The starting design is a 65-residue helical minibinder that rests its first three helices against T3SS (YopN, CesT) and YbjN peptide-binding chaperone 1 from Micromonospora.

Target sequence: MNRTDGKAIAALFEQIGWTCEVVDEHTVVTGYRCPVPGYHYPLLIEVKATPHWVYLRALLQREVSFAARGPVLRLISELNVHSRQAKFLLVQGCVVIQAEVPAVQWHPGVFQDMLQTVCRLGTYSGVEISVLATDLTVGVLFEAVQRRAEEADAHTLLGQPEQELDFDISVNRIQDWSQPSEGDA

Starting binder: MSIKKIVKLLKNPDTREFFLEKAEELLDEGKISRPMAYFLIIILNYFAGDGKFRELKKRLIEKFF

Computed backbone of the complex, before any changes:
Amino acid sequence: MNRTDGKAIAALFEQIGWTCEVVDEHTVVTGYRCPVPGYHYPLLIEVKATPHWVYLRALLQREVSFAARGPVLRLISELNVHSRQAKFLLVQGCVVIQAEVPAVQWHPGVFQDMLQTVCRLGTYSGVEISVLATDLTVGVLFEAVQRRAEEADAHTLLGQPEQELDFDISVNRIQDWSQPSEGDA
Amino acid sequence: MSIKKIVKLLKNPDTREFFLEKAEELLDEGKISRPMAYFLIIILNYFAGDGKFRELKKRLIEKFF
Repeated sequence: MNRTDGKAIAALFEQIGWTCEVVDEHTVVTGYRCPVPGYHYPLLIEVKATPHWVYLRALLQREVSFAARGPVLRLISELNVHSRQAKFLLVQGCVVIQAEVPAVQWHPGVFQDMLQTVCRLGTYSGVEISVLATDLTVGVLFEAVQRRAEEADAHTLLGQPEQELDFDISVNRIQDWSQPSEGDA
Repeated sequence: MSIKKIVKLLKNPDTREFFLEKAEELLDEGKISRPMAYFLIIILNYFAGDGKFRELKKRLIEKFF
């Protein structure tokens, strides 16, 4: 597939039984209702092709309150540490999950992997992000719990989490998690 | 703060009791939304052996689900 346009993207959605709308020559939109028990969390999904990249973006949360932006940024920073193929972004007050691939690598298998990844991230993290983004009470509760925990640590013992970064300072450990791809350049 | 981090903090019994007091206060004041109730239930499930956590979970389910 050397060229990707809105009709080609829509055909990929139709092959998996999804309805969608071609909004222009290069862009398709659709929706996904995350299957969260007792609560539906909708994702608005856009697939946009450019000459060099195909982007798959899901709008997860609109209008993050100003007071919640700090806590939300800290949460998505934590989530992004473990996320592969896709990332959470806070852009213009909205939380977006984005995956992208070079246009030359775009094919039906990659489309399905990107879509599945974005939908999984929305399903697993969407309620947490939405609640934190819109309900300041959650932020207040969590900050109070954290302060109480810090007071308890001051009375007992230090407790530094050494997970993930407890490594030998040899060069090998740096290379294990730092494999920059030159294919993006 | 992620679910993983809050659960880690709640391993301390004093912090756990404080969390319960504040969550119950918010519930009594009508300040818990249905999405927040679902989110709290996920946290409470990590401590299913605690009788106070089970009672709060029951209250949240009855009120919101």

Binder residues I6, L9, F18, F19, L26, M36, F39 and I43 cover a largely hydrophobic helical face of the target, from T137 to A149. The binder's N-terminus hydrogen-bonds to target E78 and E128, while its third helix meets the target loop from V36 to Y39. All structures and binding changes here come from computation, with no measurement to confirm them.

Each mutant is compared with its parent, the best design so far. Substitutions always refer to the binder.

## Mutant 1

Binder P35 lies against target Y39, and binder M36 against target T137 and V138. What do P35Y and M36I do together?

They are predicted to weaken binding, so the parent stays. The mutant cannot be placed reliably, and contacts offer no explanation.

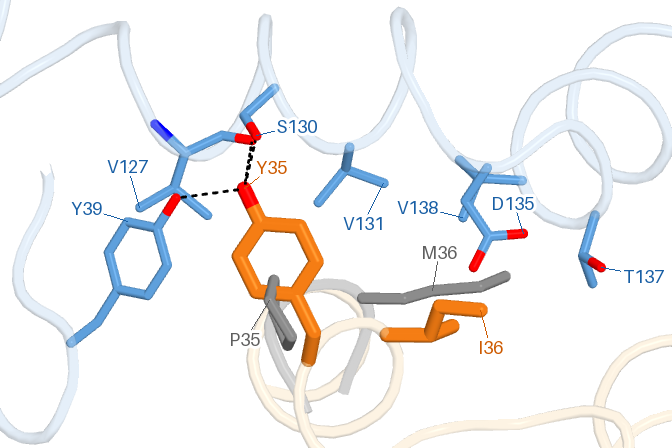
P35Y and M36I near target Y39, T137 and V138, with old side chains gray, new ones orange and target residues blue. Here and below, any dashes link polar atoms that lie close in one sampled model; some don't hold up in repeat predictions, and the text doesn't count them.

## Mutant 2

T15 grazes target V145, R148 and A149, while the binder's F65 rests on target G38. How does T15Y with F65I fare?

The modelled interaction gets weaker, and both are dropped. The pose is uncertain, but tyrosine may crowd the target helix, or isoleucine may cover the glycine less well than a flat ring.

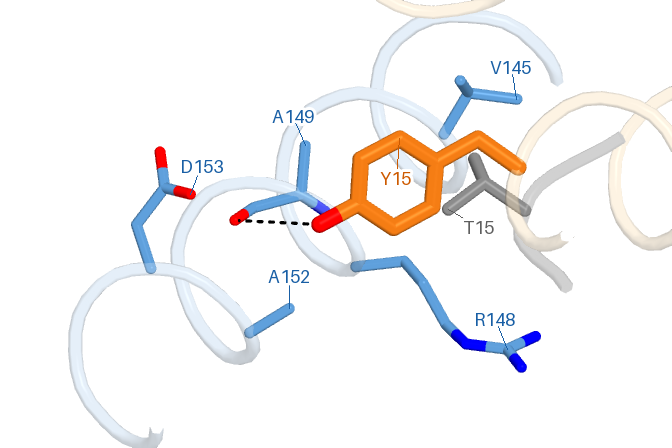
T15Y beside target V145, R148 and A149.

## Mutant 3

K4 has no lasting target contact, while K5 and D14 form salt bridges with target E78 and R148, respectively. What follows from K4R, K5S and D14E?

This mutant is predicted to strengthen binding and becomes the parent. S5 hydrogen-bonds to target E78, R4 brushes target H82, and E14 has no steady partner. Both salt bridges appear dispensable, perhaps because exposed charge pairs gain little in water, though no substitution can be credited alone.

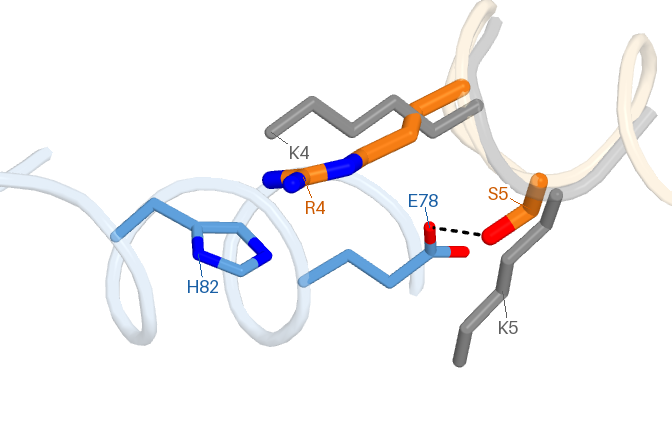
K4R and K5S with target E78 and H82.

## Mutant 4

L9 sits against target V145, Q146 and A149, and I43 against target F142. What happens with L9Y and I43A?

The pair is predicted to destabilize the complex greatly and is discarded. No dependable pose emerges. Tyrosine may be too bulky here, and alanine may leave a hydrophobic gap.

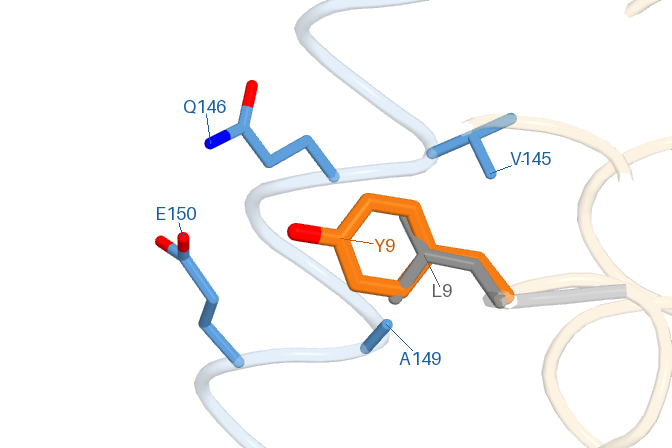
L9Y among target V145, Q146 and A149.

## Mutant 5

F18 covers target A144, V145 and R148, while binder R4 and L40 only skim target H82 and L141. How do R4K, F18Y and L40V compare with the parent?

Predicted binding is much weaker, so the parent stands. The geometry is unresolved, though burying tyrosine's hydroxyl without a partner is one possible cost.

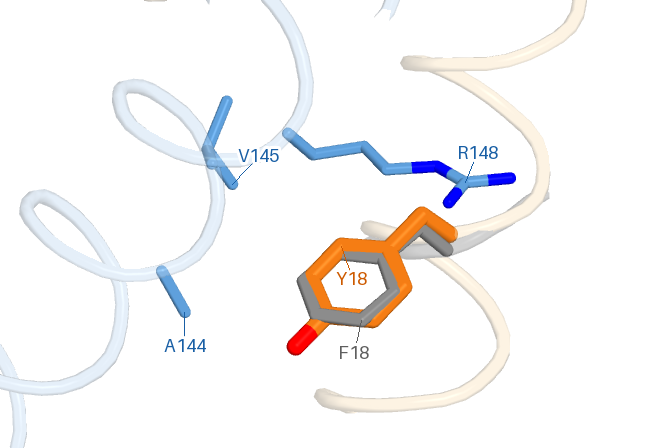
F18Y beside target A144, V145 and R148.

## Mutant 6

F19 contacts target L141 and V145, and L26 contacts target T137 and L141. What is the effect of F19W with L26Y?

The modelled interaction gets far weaker, and neither is kept. There is no trustworthy pose, but two larger side chains could overfill the space around target L141.

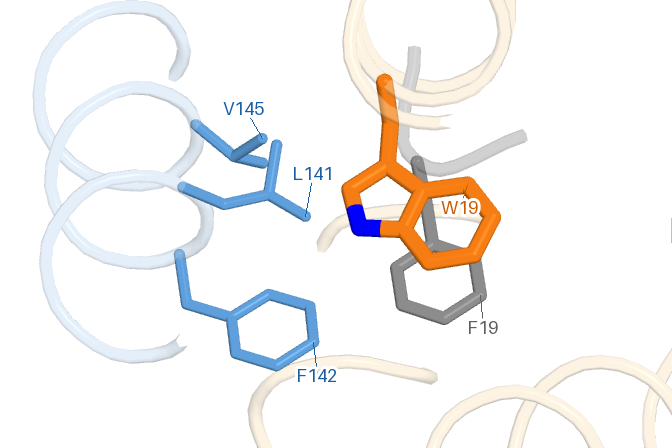
F19W near target L141, F142 and V145.

## Mutant 7

M36 touches target T137 and V138, whereas binder F53 has no steady target contact. What do M36F and F53M bring?

They are predicted to stabilize the complex, and both carry forward. F36 nestles against target V138 and L141, M53 stays off the interface, and binder K8 gains a salt bridge to target E162. The rigid, nonpolar ring plausibly fills this patch better, although it is not tested alone.

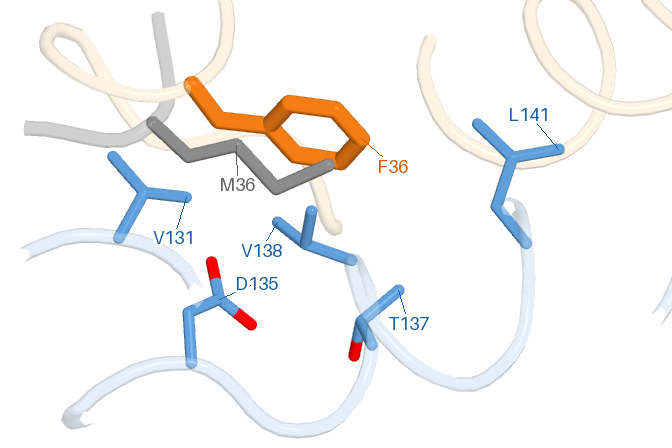
M36F among target T137, V138 and L141.

## Mutant 8

S5 hydrogen-bonds to target E78, while L10 and K22 lightly touch target V145 and L141. How does the complex respond to S5H, L10R and K22Y?

The trio is predicted to weaken binding sharply and is set aside. The binder shifts: H5 hydrogen-bonds to target E128 and meets F142, Y22 lies on target V140, L141 and A144, and R10 has no steady contact. Binder R4 gains salt bridges to target E78 and E128, but S2 loses its hydrogen bonds to that E78, and M1 leaves target Q146. Disturbing the N-terminus may outweigh the added contacts.

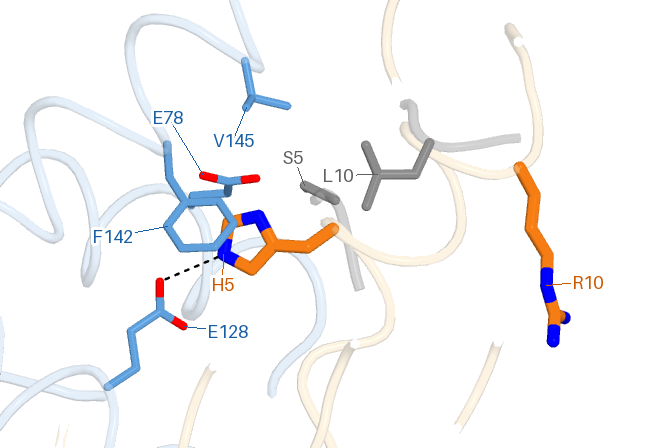
S5H and L10R with target E78, E128, F142 and V145.

## Mutant 9

K8 pairs with target E162, and F36 rests on target V138 and L141. What comes of K8M and F36Y?

The predicted complex is far less stable, so the parent remains. With no reliable pose, removing the charge and adding a hydroxyl to a nonpolar patch are both possible causes.

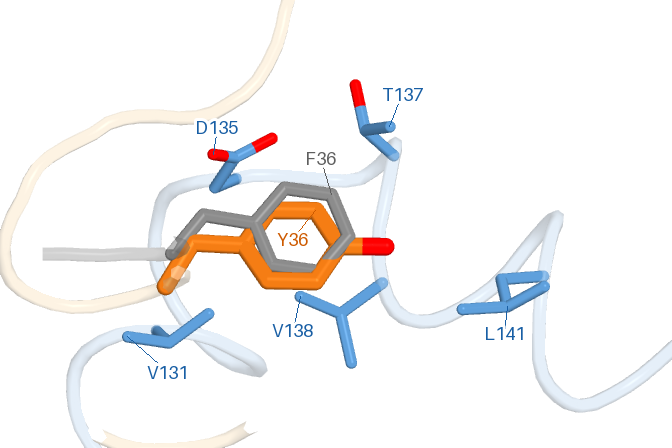
F36Y near target D135, V138 and L141.

## Mutant 10

K11 grazes target Q163 and L165, and R34 hydrogen-bonds to the backbone of target G38. What do K11Q and R34K do?

Predicted binding is about the same, and the parent is retained. Neither new residue keeps a steady target contact, suggesting that the arginine's hydrogen bond contributes little.

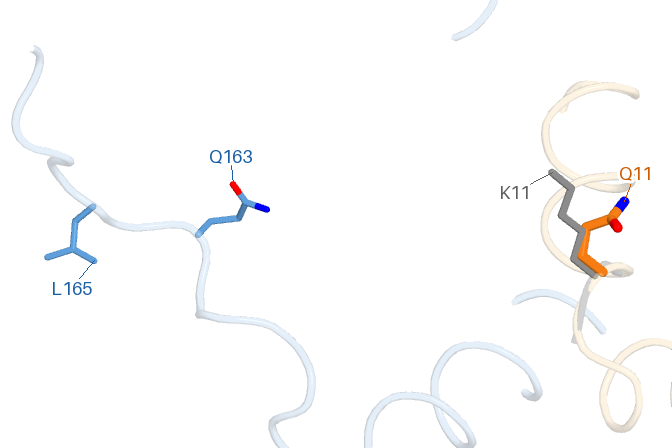
K11Q with target Q163 and L165.

## Mutant 11

Binder F39 leans on target E128 and F142, while K57 has no lasting target contact. How does F39I with K57R fare?

The modelled interaction gets stronger, making this the parent. I39 contacts target V127, E128 and V131, R57 stays off the interface, and binder K8 loses its salt bridge to target E162. Branched isoleucine may fit the valines better than a ring, though its effect is not isolated.

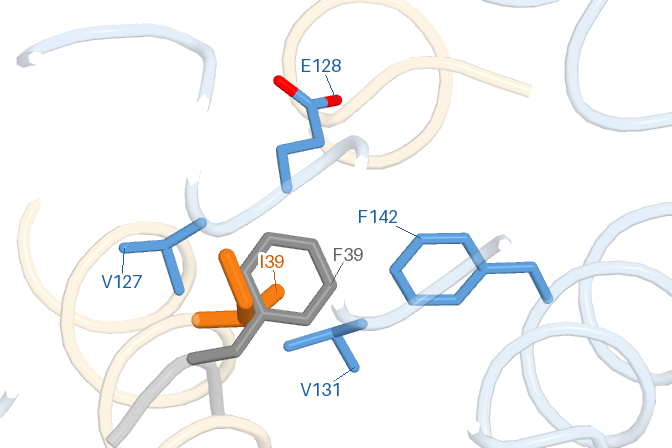
F39I among target V127, E128, V131 and F142.

## Mutant 12

L9 spans target V145, Q146 and A149, and F36 now covers target T137, V138 and L141. What follows from L9T and F36W?

Together they are predicted to destabilize the complex and are dropped. T9 keeps only target V145. W36 reaches target V131, D135, V138, G139 and F142, hydrogen-bonding to the D135 backbone. Its wider reach may not repay the packing lost at position 9 and on target L141.

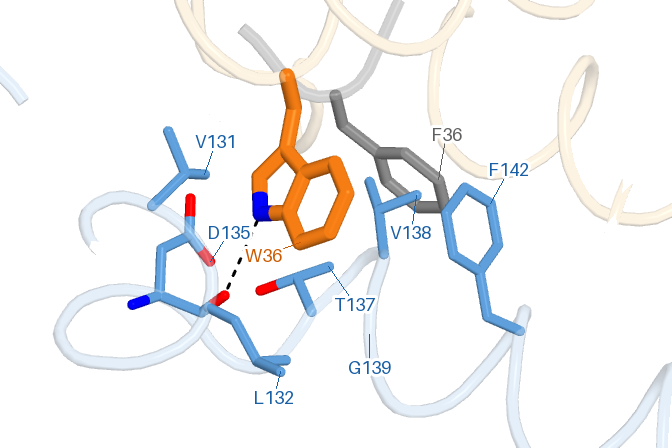
F36W among target V131, D135, V138 and F142.

## Mutant 13

S33 brushes target D135, and P35 lies against target Y39. What happens with S33T and P35G?

The pair is predicted to strengthen binding, giving a new parent. T33 hydrogen-bonds to target D135, while G35 only skims target Y39 and V131, and binder L26 loses its packing against target L141. Removing the proline ring may let the start of the third helix settle so that threonine reaches its partner.

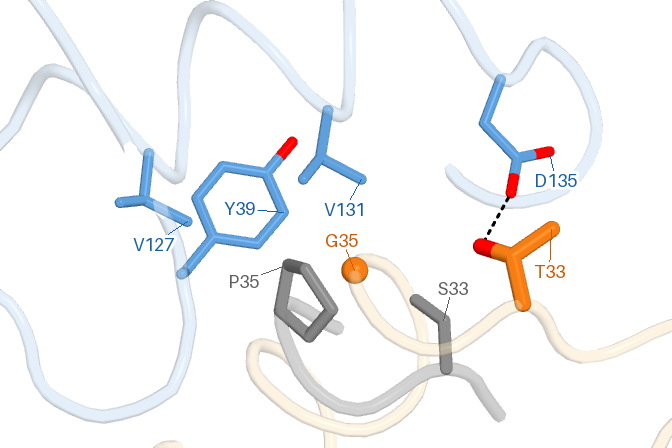
S33T and P35G with target Y39, V131 and D135.

## Mutant 14

I6 contacts target F142 and V145, K22 grazes target L141, and K11 now has no steady partner. How do I6V, K11Q and K22E compare?

The modelled interaction is essentially unchanged, and the parent stays. V6 keeps only target F142, and E22 lies against target L141. The pose shifts, bringing binder T15 onto target A149 and binder Y38 and I41 onto target W177. These gains may merely offset lost packing.

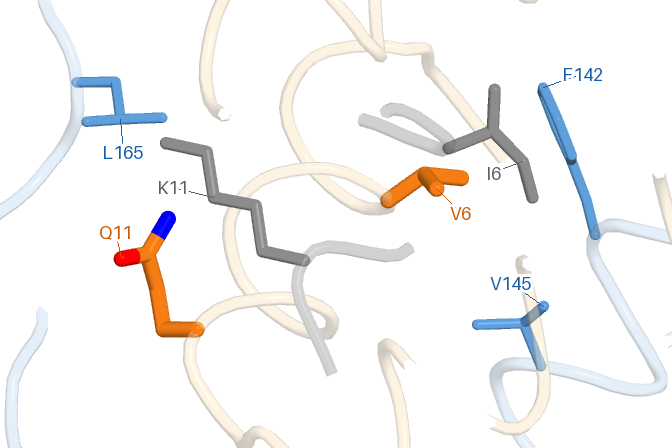
I6V and K11Q with target F142, V145 and L165.

## Mutant 15

I6 touches target F142 and V145, and A23 skims target L141. What is the effect of I6V with A23S?

Predicted binding holds about level, and neither is adopted. V6 again retains only target F142, and S23 still skims target L141. Isoleucine's extra carbon seems to matter little.

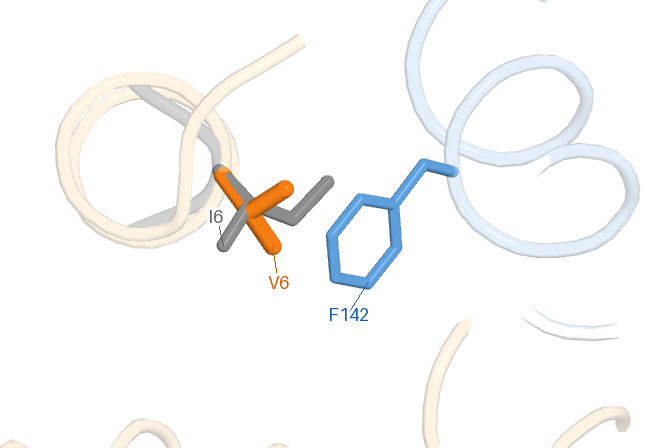
I6V beside target F142, with the old binder laid onto the new pose.

## Mutant 16

K8 now lacks a steady target contact, while F36 covers target T137, V138 and L141. What do K8P and F36E bring?

They are predicted to weaken binding severely and are discarded. No reliable placement emerges. Proline could break the first helix, and glutamate would put a charge against nonpolar side chains.

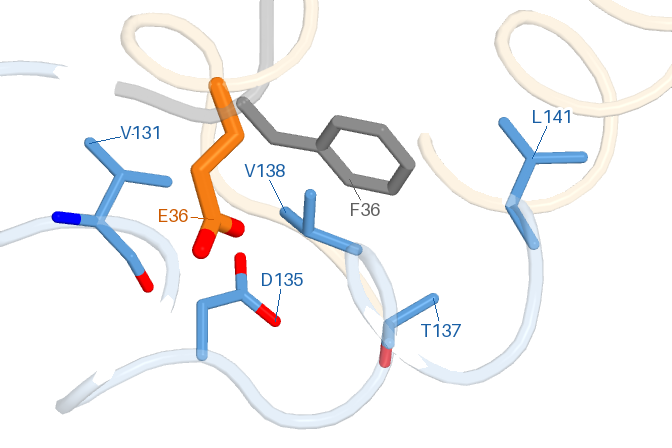
F36E near target T137, V138 and L141, with the mutant laid onto the parent's pose.

## Mutant 17

F36 rests on target T137, V138 and L141, and I43 on target F142. How does F36M with I43D fare?

The modelled interaction gets much weaker, so the parent stands. The pose is uncertain, but earlier designs accommodate M36, making a charged aspartate beside target F142 the likelier cause.

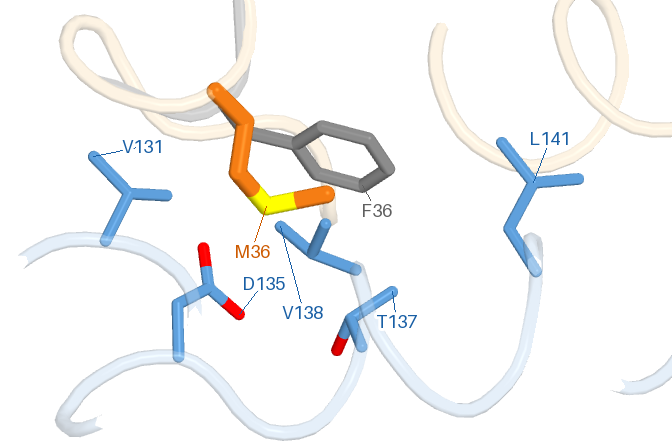
F36M near target T137, V138 and L141, with the mutant laid onto the parent's pose.

## Mutant 18

K11 has no lasting target contact, and K22 lightly touches target L141. What comes of K11Q and K22E?

Predicted stability hardly changes, and the parent is kept. Q11 remains free and E22 only grazes target L141, suggesting that charge matters little at these peripheral positions.

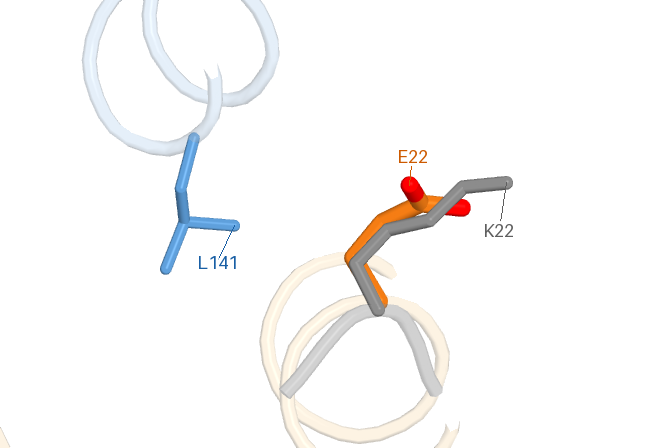
K22E beside target L141.

## What the predictions favor

The best design is mutant 13, predicted to bind far more strongly than the start, with a confidently modelled interface. It carries K4R, K5S, D14E, S33T, P35G, M36F, F39I, F53M and K57R.

Final binder: MSIRSIVKLLKNPETREFFLEKAEELLDEGKITRGFAYILIIILNYFAGDGKMRELRKRLIEKFF

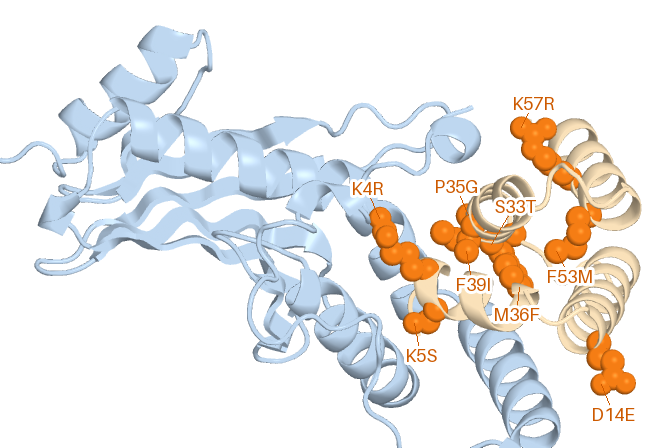
The final complex, with the target pale blue, the binder pale orange and side chains that differ from the start as orange spheres.

The predictions favor closely fitted nonpolar side chains along the target's T137 to A149 face: binder L9, F18, F19, L26, F36 and I43, with isoleucine or valine at position 6. They also favor branched I39 against target V127 and V131. At the rim, small hydroxyl side chains suit the target's acids, with binder S2 and S5 bonding to target E78, and T33, accompanied by G35, bonding to target D135. Binder positions 11 and 22 tolerate charge changes, and individual salt bridges seem expendable.

Because substitutions come in groups, the cautions are inferences. The predictions disfavor charges at binder positions 36 and 43, tyrosine or tryptophan in the hydrophobic face, smaller side chains at 9 and 43, proline within the first helix, and changes that pull binder S2 away from target E78.